The target was a DUF4145 domain-containing protein from Weissella.

Target sequence: MVQEFVAVSYESSNRVNYNYAPSIDNVPDILKAKFPEFYAAYTEAREVESDGHMRSAGMSYRFSLETLIKDYAKSRWPDKSDNIDSLMMGSIIKNYFNSADDPLHHLFTASAWLGNDQTHTIPKHPDKGLNEFKEFLQATQFIIAGQLHSELAQKFIEEGN

Starting minibinder sequence: QETLAQIFKKILKAFIKNPSKYSKPAMKALYKVISKFVKDNFDDDDEAVEELKELLEEFKKLI

Co-folded model of the target and the binder:
Amino acid sequence: MVQEFVAVSYESSNRVNYNYAPSIDNVPDILKAKFPEFYAAYTEAREVESDGHMRSAGMSYRFSLETLIKDYAKSRWPDKSDNIDSLMMGSIIKNYFNSADDPLHHLFTASAWLGNDQTHTIPKHPDKGLNEFKEFLQATQFIIAGQLHSELAQKFIEEGN
Amino acid sequence: QETLAQIFKKILKAFIKNPSKYSKPAMKALYKVISKFVKDNFDDDDEAVEELKELLEEFKKLI
């Protein structure tokens, strides 16, 4: 067997940071590579939750989702990065994802709705709404990762392969 | 009937329209989230839940 497998079995000290307790996340690797600001915000949200600060964790997860959407928008329109950084979520959706035929329009509209402090999206039980939000955030991560993979595949085709 | 339920119906309709565009893990995660939203927030006899449940069943066949 390879030495690498044995090291994983007995010793995880070679892994960076928050090593043993909740060390595994379900963040797609392409998001870790392309969106370090999102990943940093998401990791911080997990640390806040792990410390038992559930209200603060909820706010941190919501911030990470906003960061993810901004990072994705900037990856599609890199010449608009300063504008995107200056916008509220609703304006990002209006200006960059405004087609009703685009599934991302509806997904990001739901994200803004769930992240807003409106009475419809704010649960009276913060810990109860937190799990629903985390699952939605996970779905959004997978969908954006799929979009990135599709864009890479399309770019490969356009380059003659 | 909340606007979020209507948004979820639009999401499911849009993904069902182009099912091969998206990965199975992404669609499974979306299914789980919307199914739990319906279970936790609506009575079984709500008309909005009926259409959303029908869309969820159709969506599930694609994953």

All structures and binding effects were computed rather than measured, with designs compared by a model's score for the interface.

Round 1 made the swap N41->D in the binder's second helix, where the asparagine had no consistent contact with the target. The predicted effect was strongly positive. D41 lay near the like-charged target residue E132, and binder F37 came to rest against that same glutamate. The added packing may have helped, but neighboring acids would normally repel, so the contacts did not readily explain the gain. This variant became the running best.

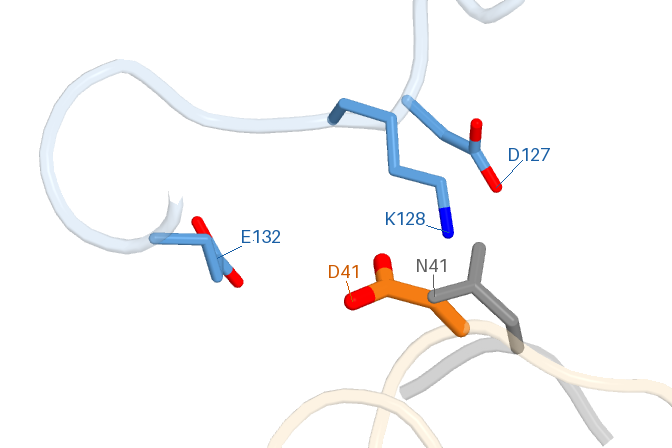
N41->D, with the old side chain in gray, the new one in orange, and target D127, K128 and E132 in blue. In every panel, a dashed line is a polar contact in that particular model; some don't hold up in repeat predictions, and the text doesn't count them.

Round 2 tested F8->Y in the first helix, where the phenylalanine lightly contacted target A110 and F136. The variant was predicted to bind far worse and could not be placed reliably on the target. Tyrosine adds only a hydroxyl, which suggested that this nonpolar site lacked either the room or a hydrogen-bonding partner for it.

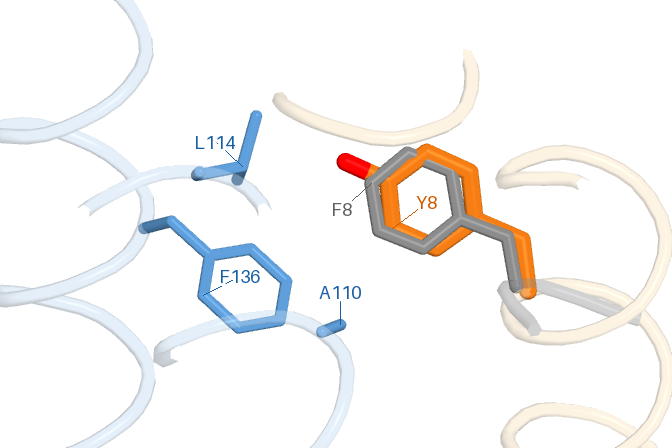
F8->Y, shown with target A110, L114 and F136.

In round 3, L30->D replaced a second-helix leucine that grazed target L107, A139 and I143. The swap was predicted to impair binding severely. No dependable bound arrangement emerged. A charge among these hydrophobic residues would be costly to bury, and aspartate may also have weakened the binder's helix.

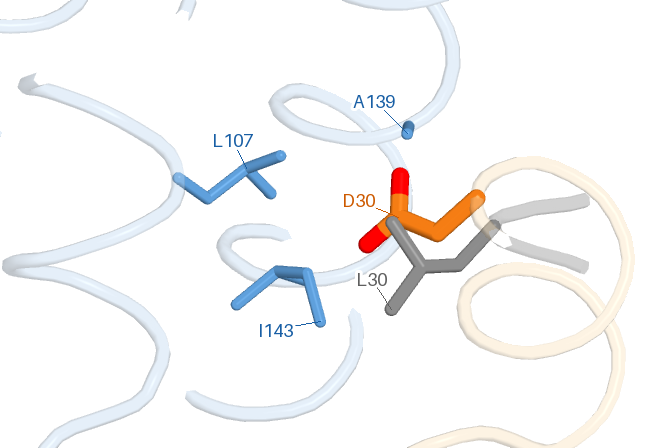
L30->D, shown with target L107, A139 and I143.

Round 4 combined I7->Y and A14->N in the first helix with Y22->R in a loop. I7 had rested against target A110 and W113, while A14 and Y22 both met target P103. The combination was far inferior by the score, and its position on the target was uncertain. Added bulk or polarity could have disrupted these nonpolar contacts, but no single swap could be blamed.

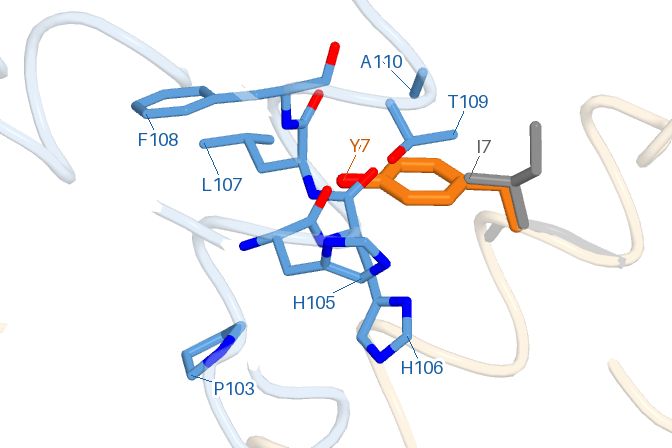
I7->Y, with the variant superimposed on the earlier design's pose, near target H106, L107, T109 and A110.

Round 5 introduced I11->Y at a first-helix position that lay against target H106 and L107. This was predicted to destabilize the complex greatly. The model found no convincing placement for the binder, plausibly because the aromatic ring was too large for a space suited to an aliphatic side chain.

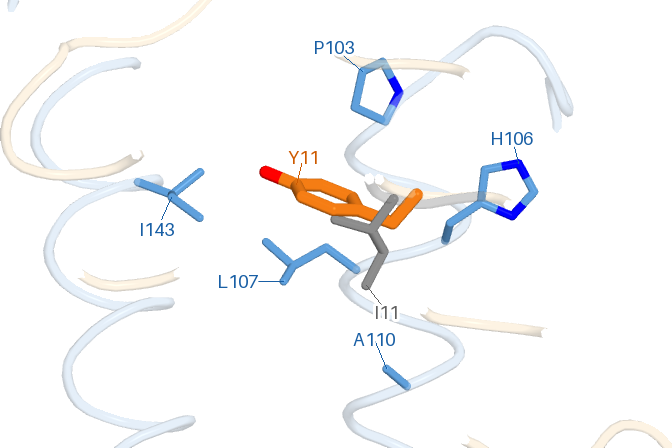
I11->Y, shown with target P103, H106, L107, A110 and I143.

Round 6 made the swaps E2->D, P25->A and D41->G. Near the binder's N terminus, E2 had formed a backbone hydrogen bond with target W113; in the second helix, P25 brushed target F142 and D41 sat near target E132. The predicted effect was negative. D2 only skimmed W113, A25 stayed in light contact with F142, G41 grazed target P123, and binder K36 lost its salt bridge to target E135. The lost polar interactions or glycine's flexibility within a helix may have contributed.

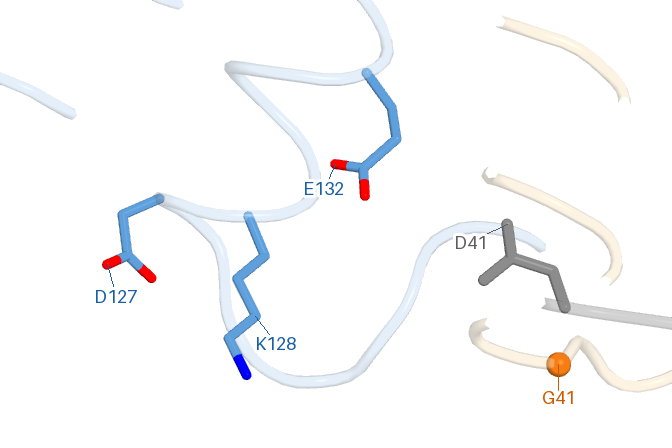
D41->G, shown with target D127, K128 and E132.

In round 7, V33->F changed a second-helix valine seated against target E135 and F136. The variant was inferior by the score. The phenylalanine kept those partners and also reached target L114 and E132, so broader contact did not mean a better fit. The ring may have crowded the site or screened the nearby glutamates from water.

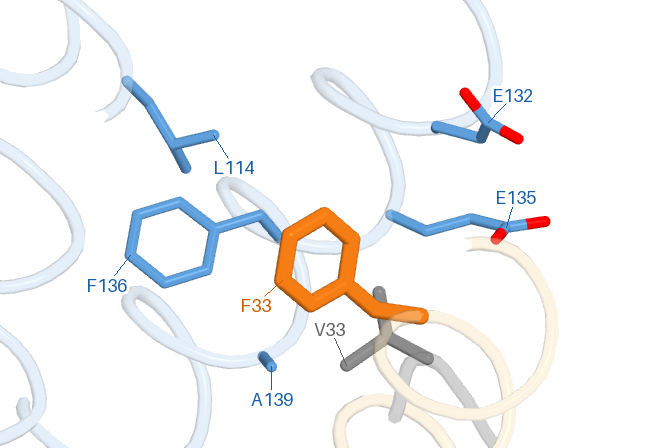
V33->F, shown with target L114, E132, E135 and F136.

Round 8 tested A14->I, at a first-helix alanine that touched target P103. The swap was predicted to improve binding greatly. I14 contacted target D101 as well as P103, and binder I7 gained contact with target H106. The larger nonpolar side chain probably filled space that alanine had left open where the target's loop enters a helix. I14 joined D41 in the running best.

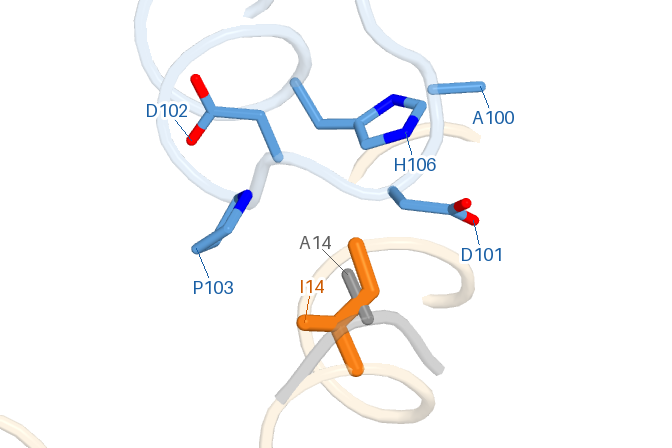
A14->I, shown with target D101, P103 and H106.

Round 9 combined I14->R, A29->V and K36->R. I14 had lain against target D101 and P103; in the second helix, A29 met target A139 and F142, and K36 met target E132. The variant was predicted to bind far worse, and no trustworthy complex was obtained. Arginine may have fitted poorly at position 14, or valine may have crowded position 29, but the effects were not separated.

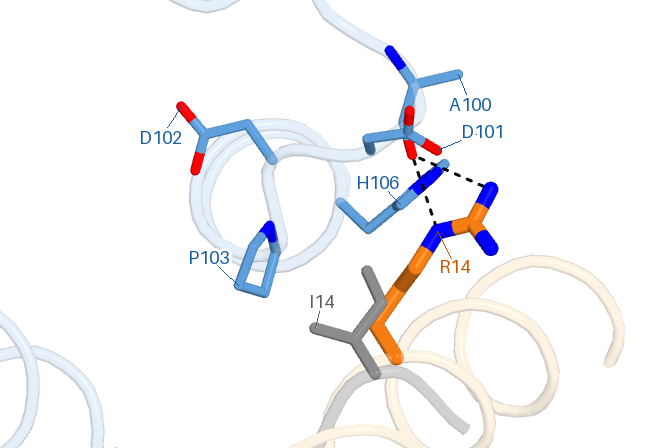
I14->R, shown with target D101, D102 and P103.

Round 10 brought together I11->L, K36->R and E57->K. I11 had contacted target H106 and L107, K36 had leaned on target E132, and E57, in the third helix, had no persistent partner on the target. The result was superior by the score. L11 kept the earlier contacts and added target P103. R36 lay along E132 and target E135 and formed a salt bridge with the latter, while binder K32 lost its own bridge to E135. K57 remained unengaged. A better leucine fit and arginine's longer reach were both plausible causes, though neither was isolated. All three swaps passed into the running best.

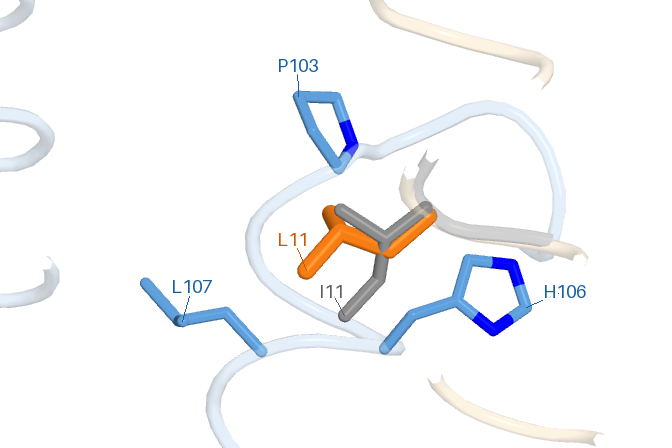
I11->L, shown with target P103, H106 and L107.

In round 11, I14->S replaced the isoleucine lying against target D101 and P103. The predicted effect was strongly negative. Serine retained only P103, and packing was also lost between binder I7 and target H106, binder K32 and target E135, and binder R36 and target E132. New contacts, including a salt bridge from binder K17 to D101, did not compensate. Together with round 8, this suggested that position 14 needed nonpolar bulk that neither alanine nor serine supplied.

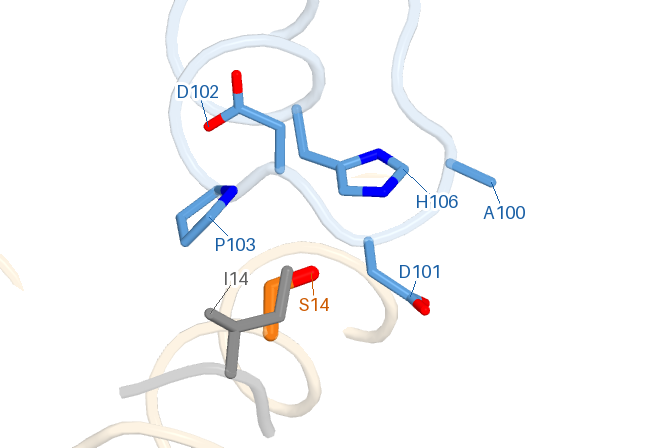
I14->S, shown with target D101, P103 and H106.

Round 12 tested T3->W, V33->H and D40->Y. T3, in the N-terminal loop, had brushed target W113; in the second helix, V33 sat against target E135 and F136, and D40 lay near target E132. These swaps were predicted to destabilize the complex greatly. The binder shifted, bringing W3 onto target L114 and F136 and leaving Y40 without a stable partner. H33 hydrogen-bonded to the E135 backbone and reached target Q138, A139 and F142. Meanwhile, binder L4 left target A110 and W113, and binder I7 left target T109. The new contacts apparently came at the expense of the first helix's original seating, although the responsible swap was unknown.

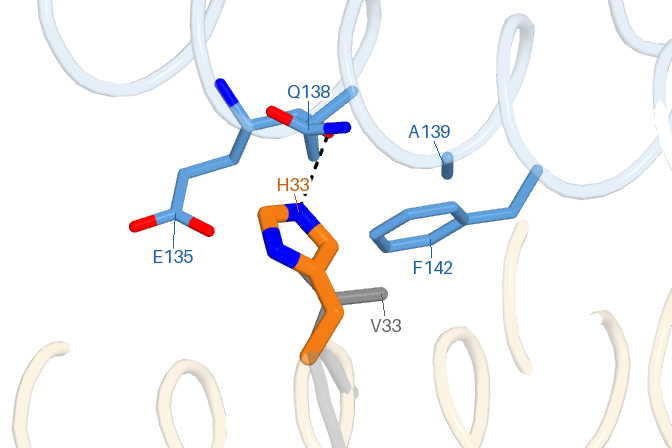
V33->H, with the old binder superimposed on the new pose, near target E135, Q138, A139 and F142.

Round 13 made the swap R36->Y, where arginine had contacted target E132 and formed a salt bridge with target E135. Predicted binding was essentially unchanged. Tyrosine lay against both glutamates, and binder K32 regained its bridge to E135, which may have offset the loss of arginine's charge. The running best kept R36.

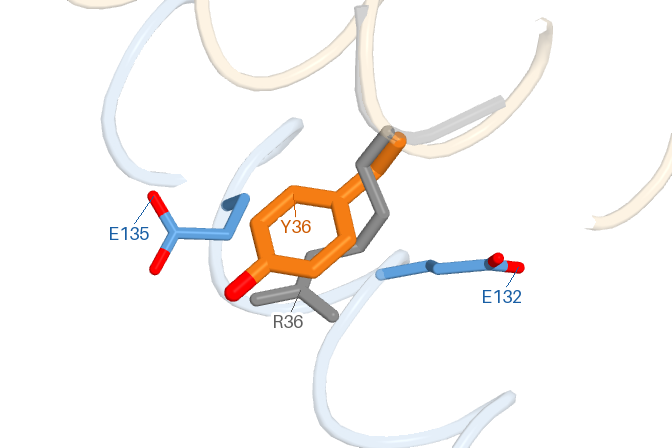
R36->Y, shown with target E132 and E135.

Round 14 combined I7->R, L11->V and D40->N. I7 had nestled among target H106, T109, A110 and W113, L11 had met target P103, H106 and L107, and D40 had been close to target E132. By the score, the variant was far inferior. R7 hydrogen-bonded to H106 but lost A110, V11 no longer reached P103, and N40 made only glancing contact with target K128 and E132. Poorer nonpolar packing along the first helix was a likely cause, though it could not be assigned to one swap.

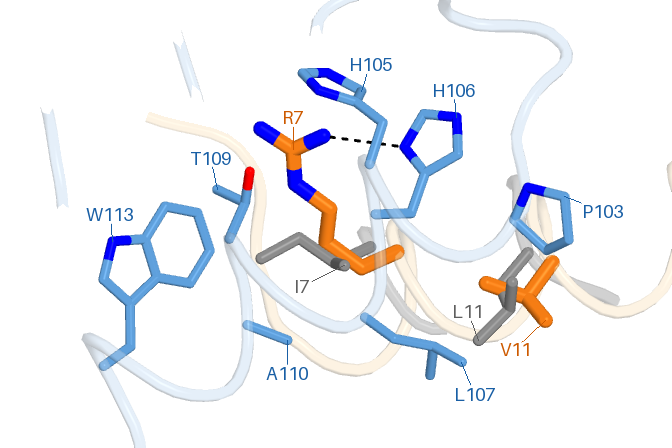
I7->R and L11->V, shown with target P103, H106, L107, T109, A110 and W113.

In round 15, A26->F replaced a second-helix alanine set against target F142 and I143. The swap was predicted to impair binding severely. F26 kept the same partners and binder F15 gained target P103, but binder F8 lost its packing against target F136, as did binder P25 against F142. The ring probably acted as a wedge where alanine had allowed a close approach.

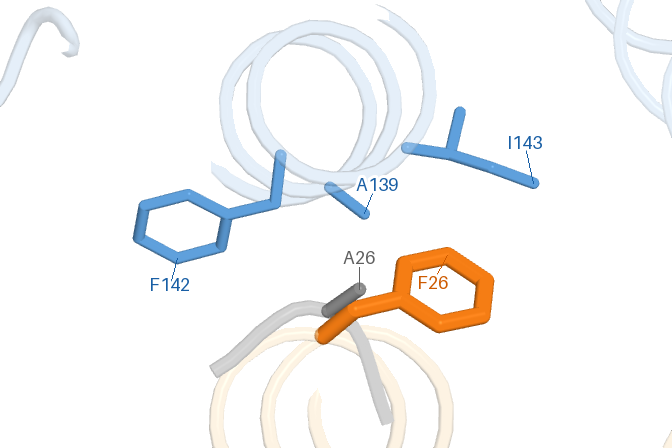
A26->F, shown with target A139, F142 and I143.

Round 16 tested D40->L, at an aspartate lying near the negative charge of target E132. The predicted effect was about neutral. L40 rested on E132, binder R36 formed a salt bridge with it, and binder D41 was no longer close to it. These seemingly favorable changes brought no clear gain, suggesting that repulsion at this edge had cost little. D40 was retained.

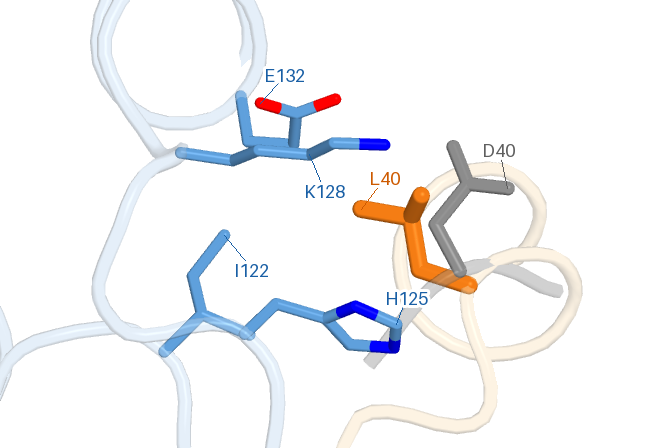
D40->L, shown with target I122, H125, K128 and E132.

Round 17 introduced E2->Q in the N-terminal loop, where the glutamate lightly touched target T109 and W113. The variant was predicted to bind about as well as the running best. Glutamine made the same faint contacts, so the charge here probably mattered little. The swap was not kept.

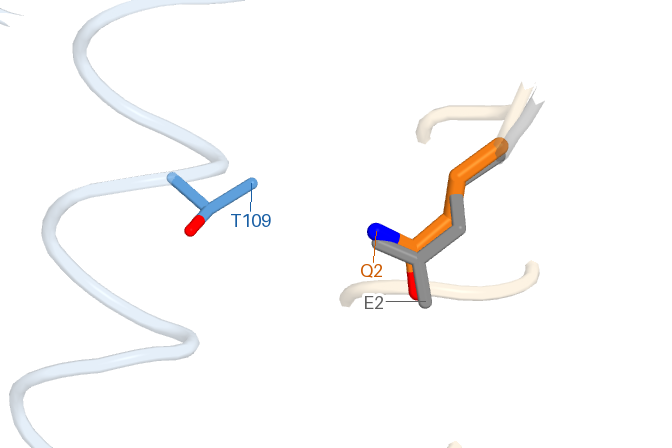
E2->Q, shown with target T109.

In round 18, P25->S changed a proline that lay against target F142, early in the second helix. The two designs were comparable by the score. Serine preserved the contact, suggesting that another small residue could serve in place of the proline ring. The running best kept P25.

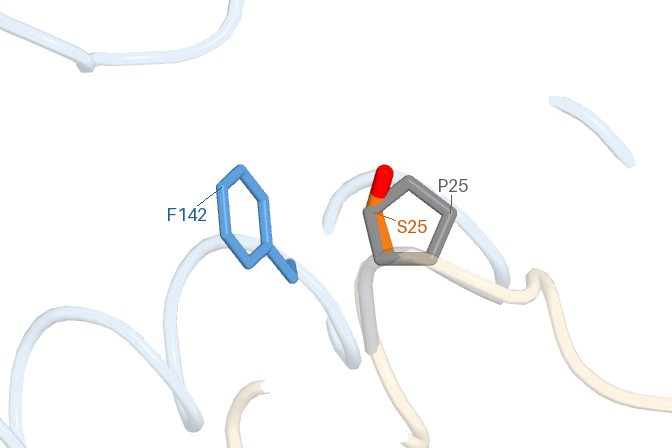
P25->S, shown with target F142.

Round 19 tested D41->Y, at the second-helix aspartate near target E132. The swap was predicted neither to improve nor to impair binding appreciably, and it was not adopted. Tyrosine formed a hydrogen bond with target D117. A negative charge therefore seemed unnecessary at position 41, and the gain in round 1 remained without a clear explanation.

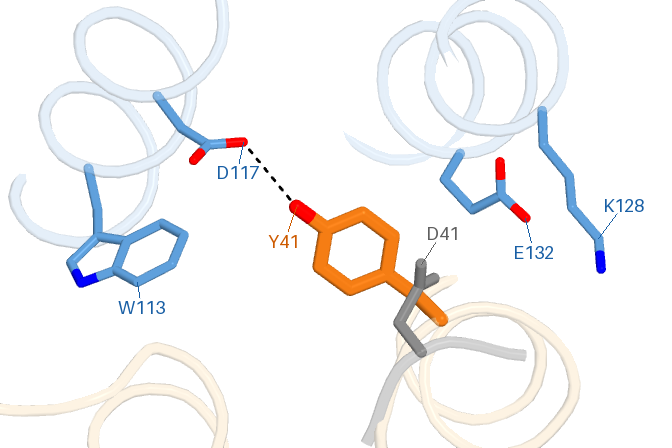
D41->Y, shown with target W113, D117, K128 and E132.

The best design overall came from round 10 and carried I11->L, A14->I, K36->R, N41->D and E57->K. It was predicted to bind far better than the starting design, and its interface was modelled with confidence.

Final minibinder sequence: QETLAQIFKKLLKIFIKNPSKYSKPAMKALYKVISRFVKDDFDDDDEAVEELKELLKEFKKLI

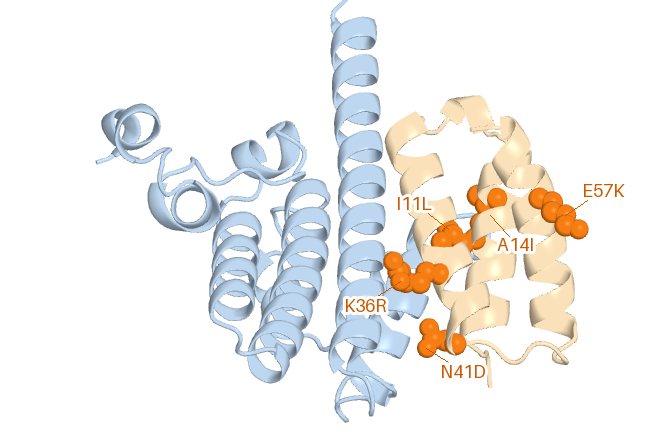
The final complex, with the target in pale blue, the binder in pale orange, and side chains that differ from the start as orange spheres.

The predictions favored a binder that laid two helices closely against a largely nonpolar target surface. On the first, aliphatic side chains at L4, I7, L11 and I14 covered the target from W113 and L114, past A110, L107 and H106, to P103 and D101. The clearest gain in fit came from isoleucine at position 14, in preference to alanine or serine. Binder position 8, facing target F136, favored phenylalanine, and position 11 accommodated leucine or isoleucine; tyrosine was strongly disfavored at both.

On the second helix, the predictions favored compact nonpolar residues against target F136, A139, F142 and I143. Alanine at binder position 26 and valine at 33 were both preferred to phenylalanine, and leucine at 30 to aspartate, while the case for alanine at 29 rested only on a combined swap. Beside target E132 and E135, either arginine or tyrosine served at binder position 36, with R36 or K32 supplying a salt bridge. Binder positions 2, 25, 40 and 41 tolerated some variation, although aspartate was far superior to asparagine at 41 by the score. The changes to avoid were larger aromatic rings at closely fitted positions and polar or charged groups within the nonpolar contact surface, even where they created additional contacts.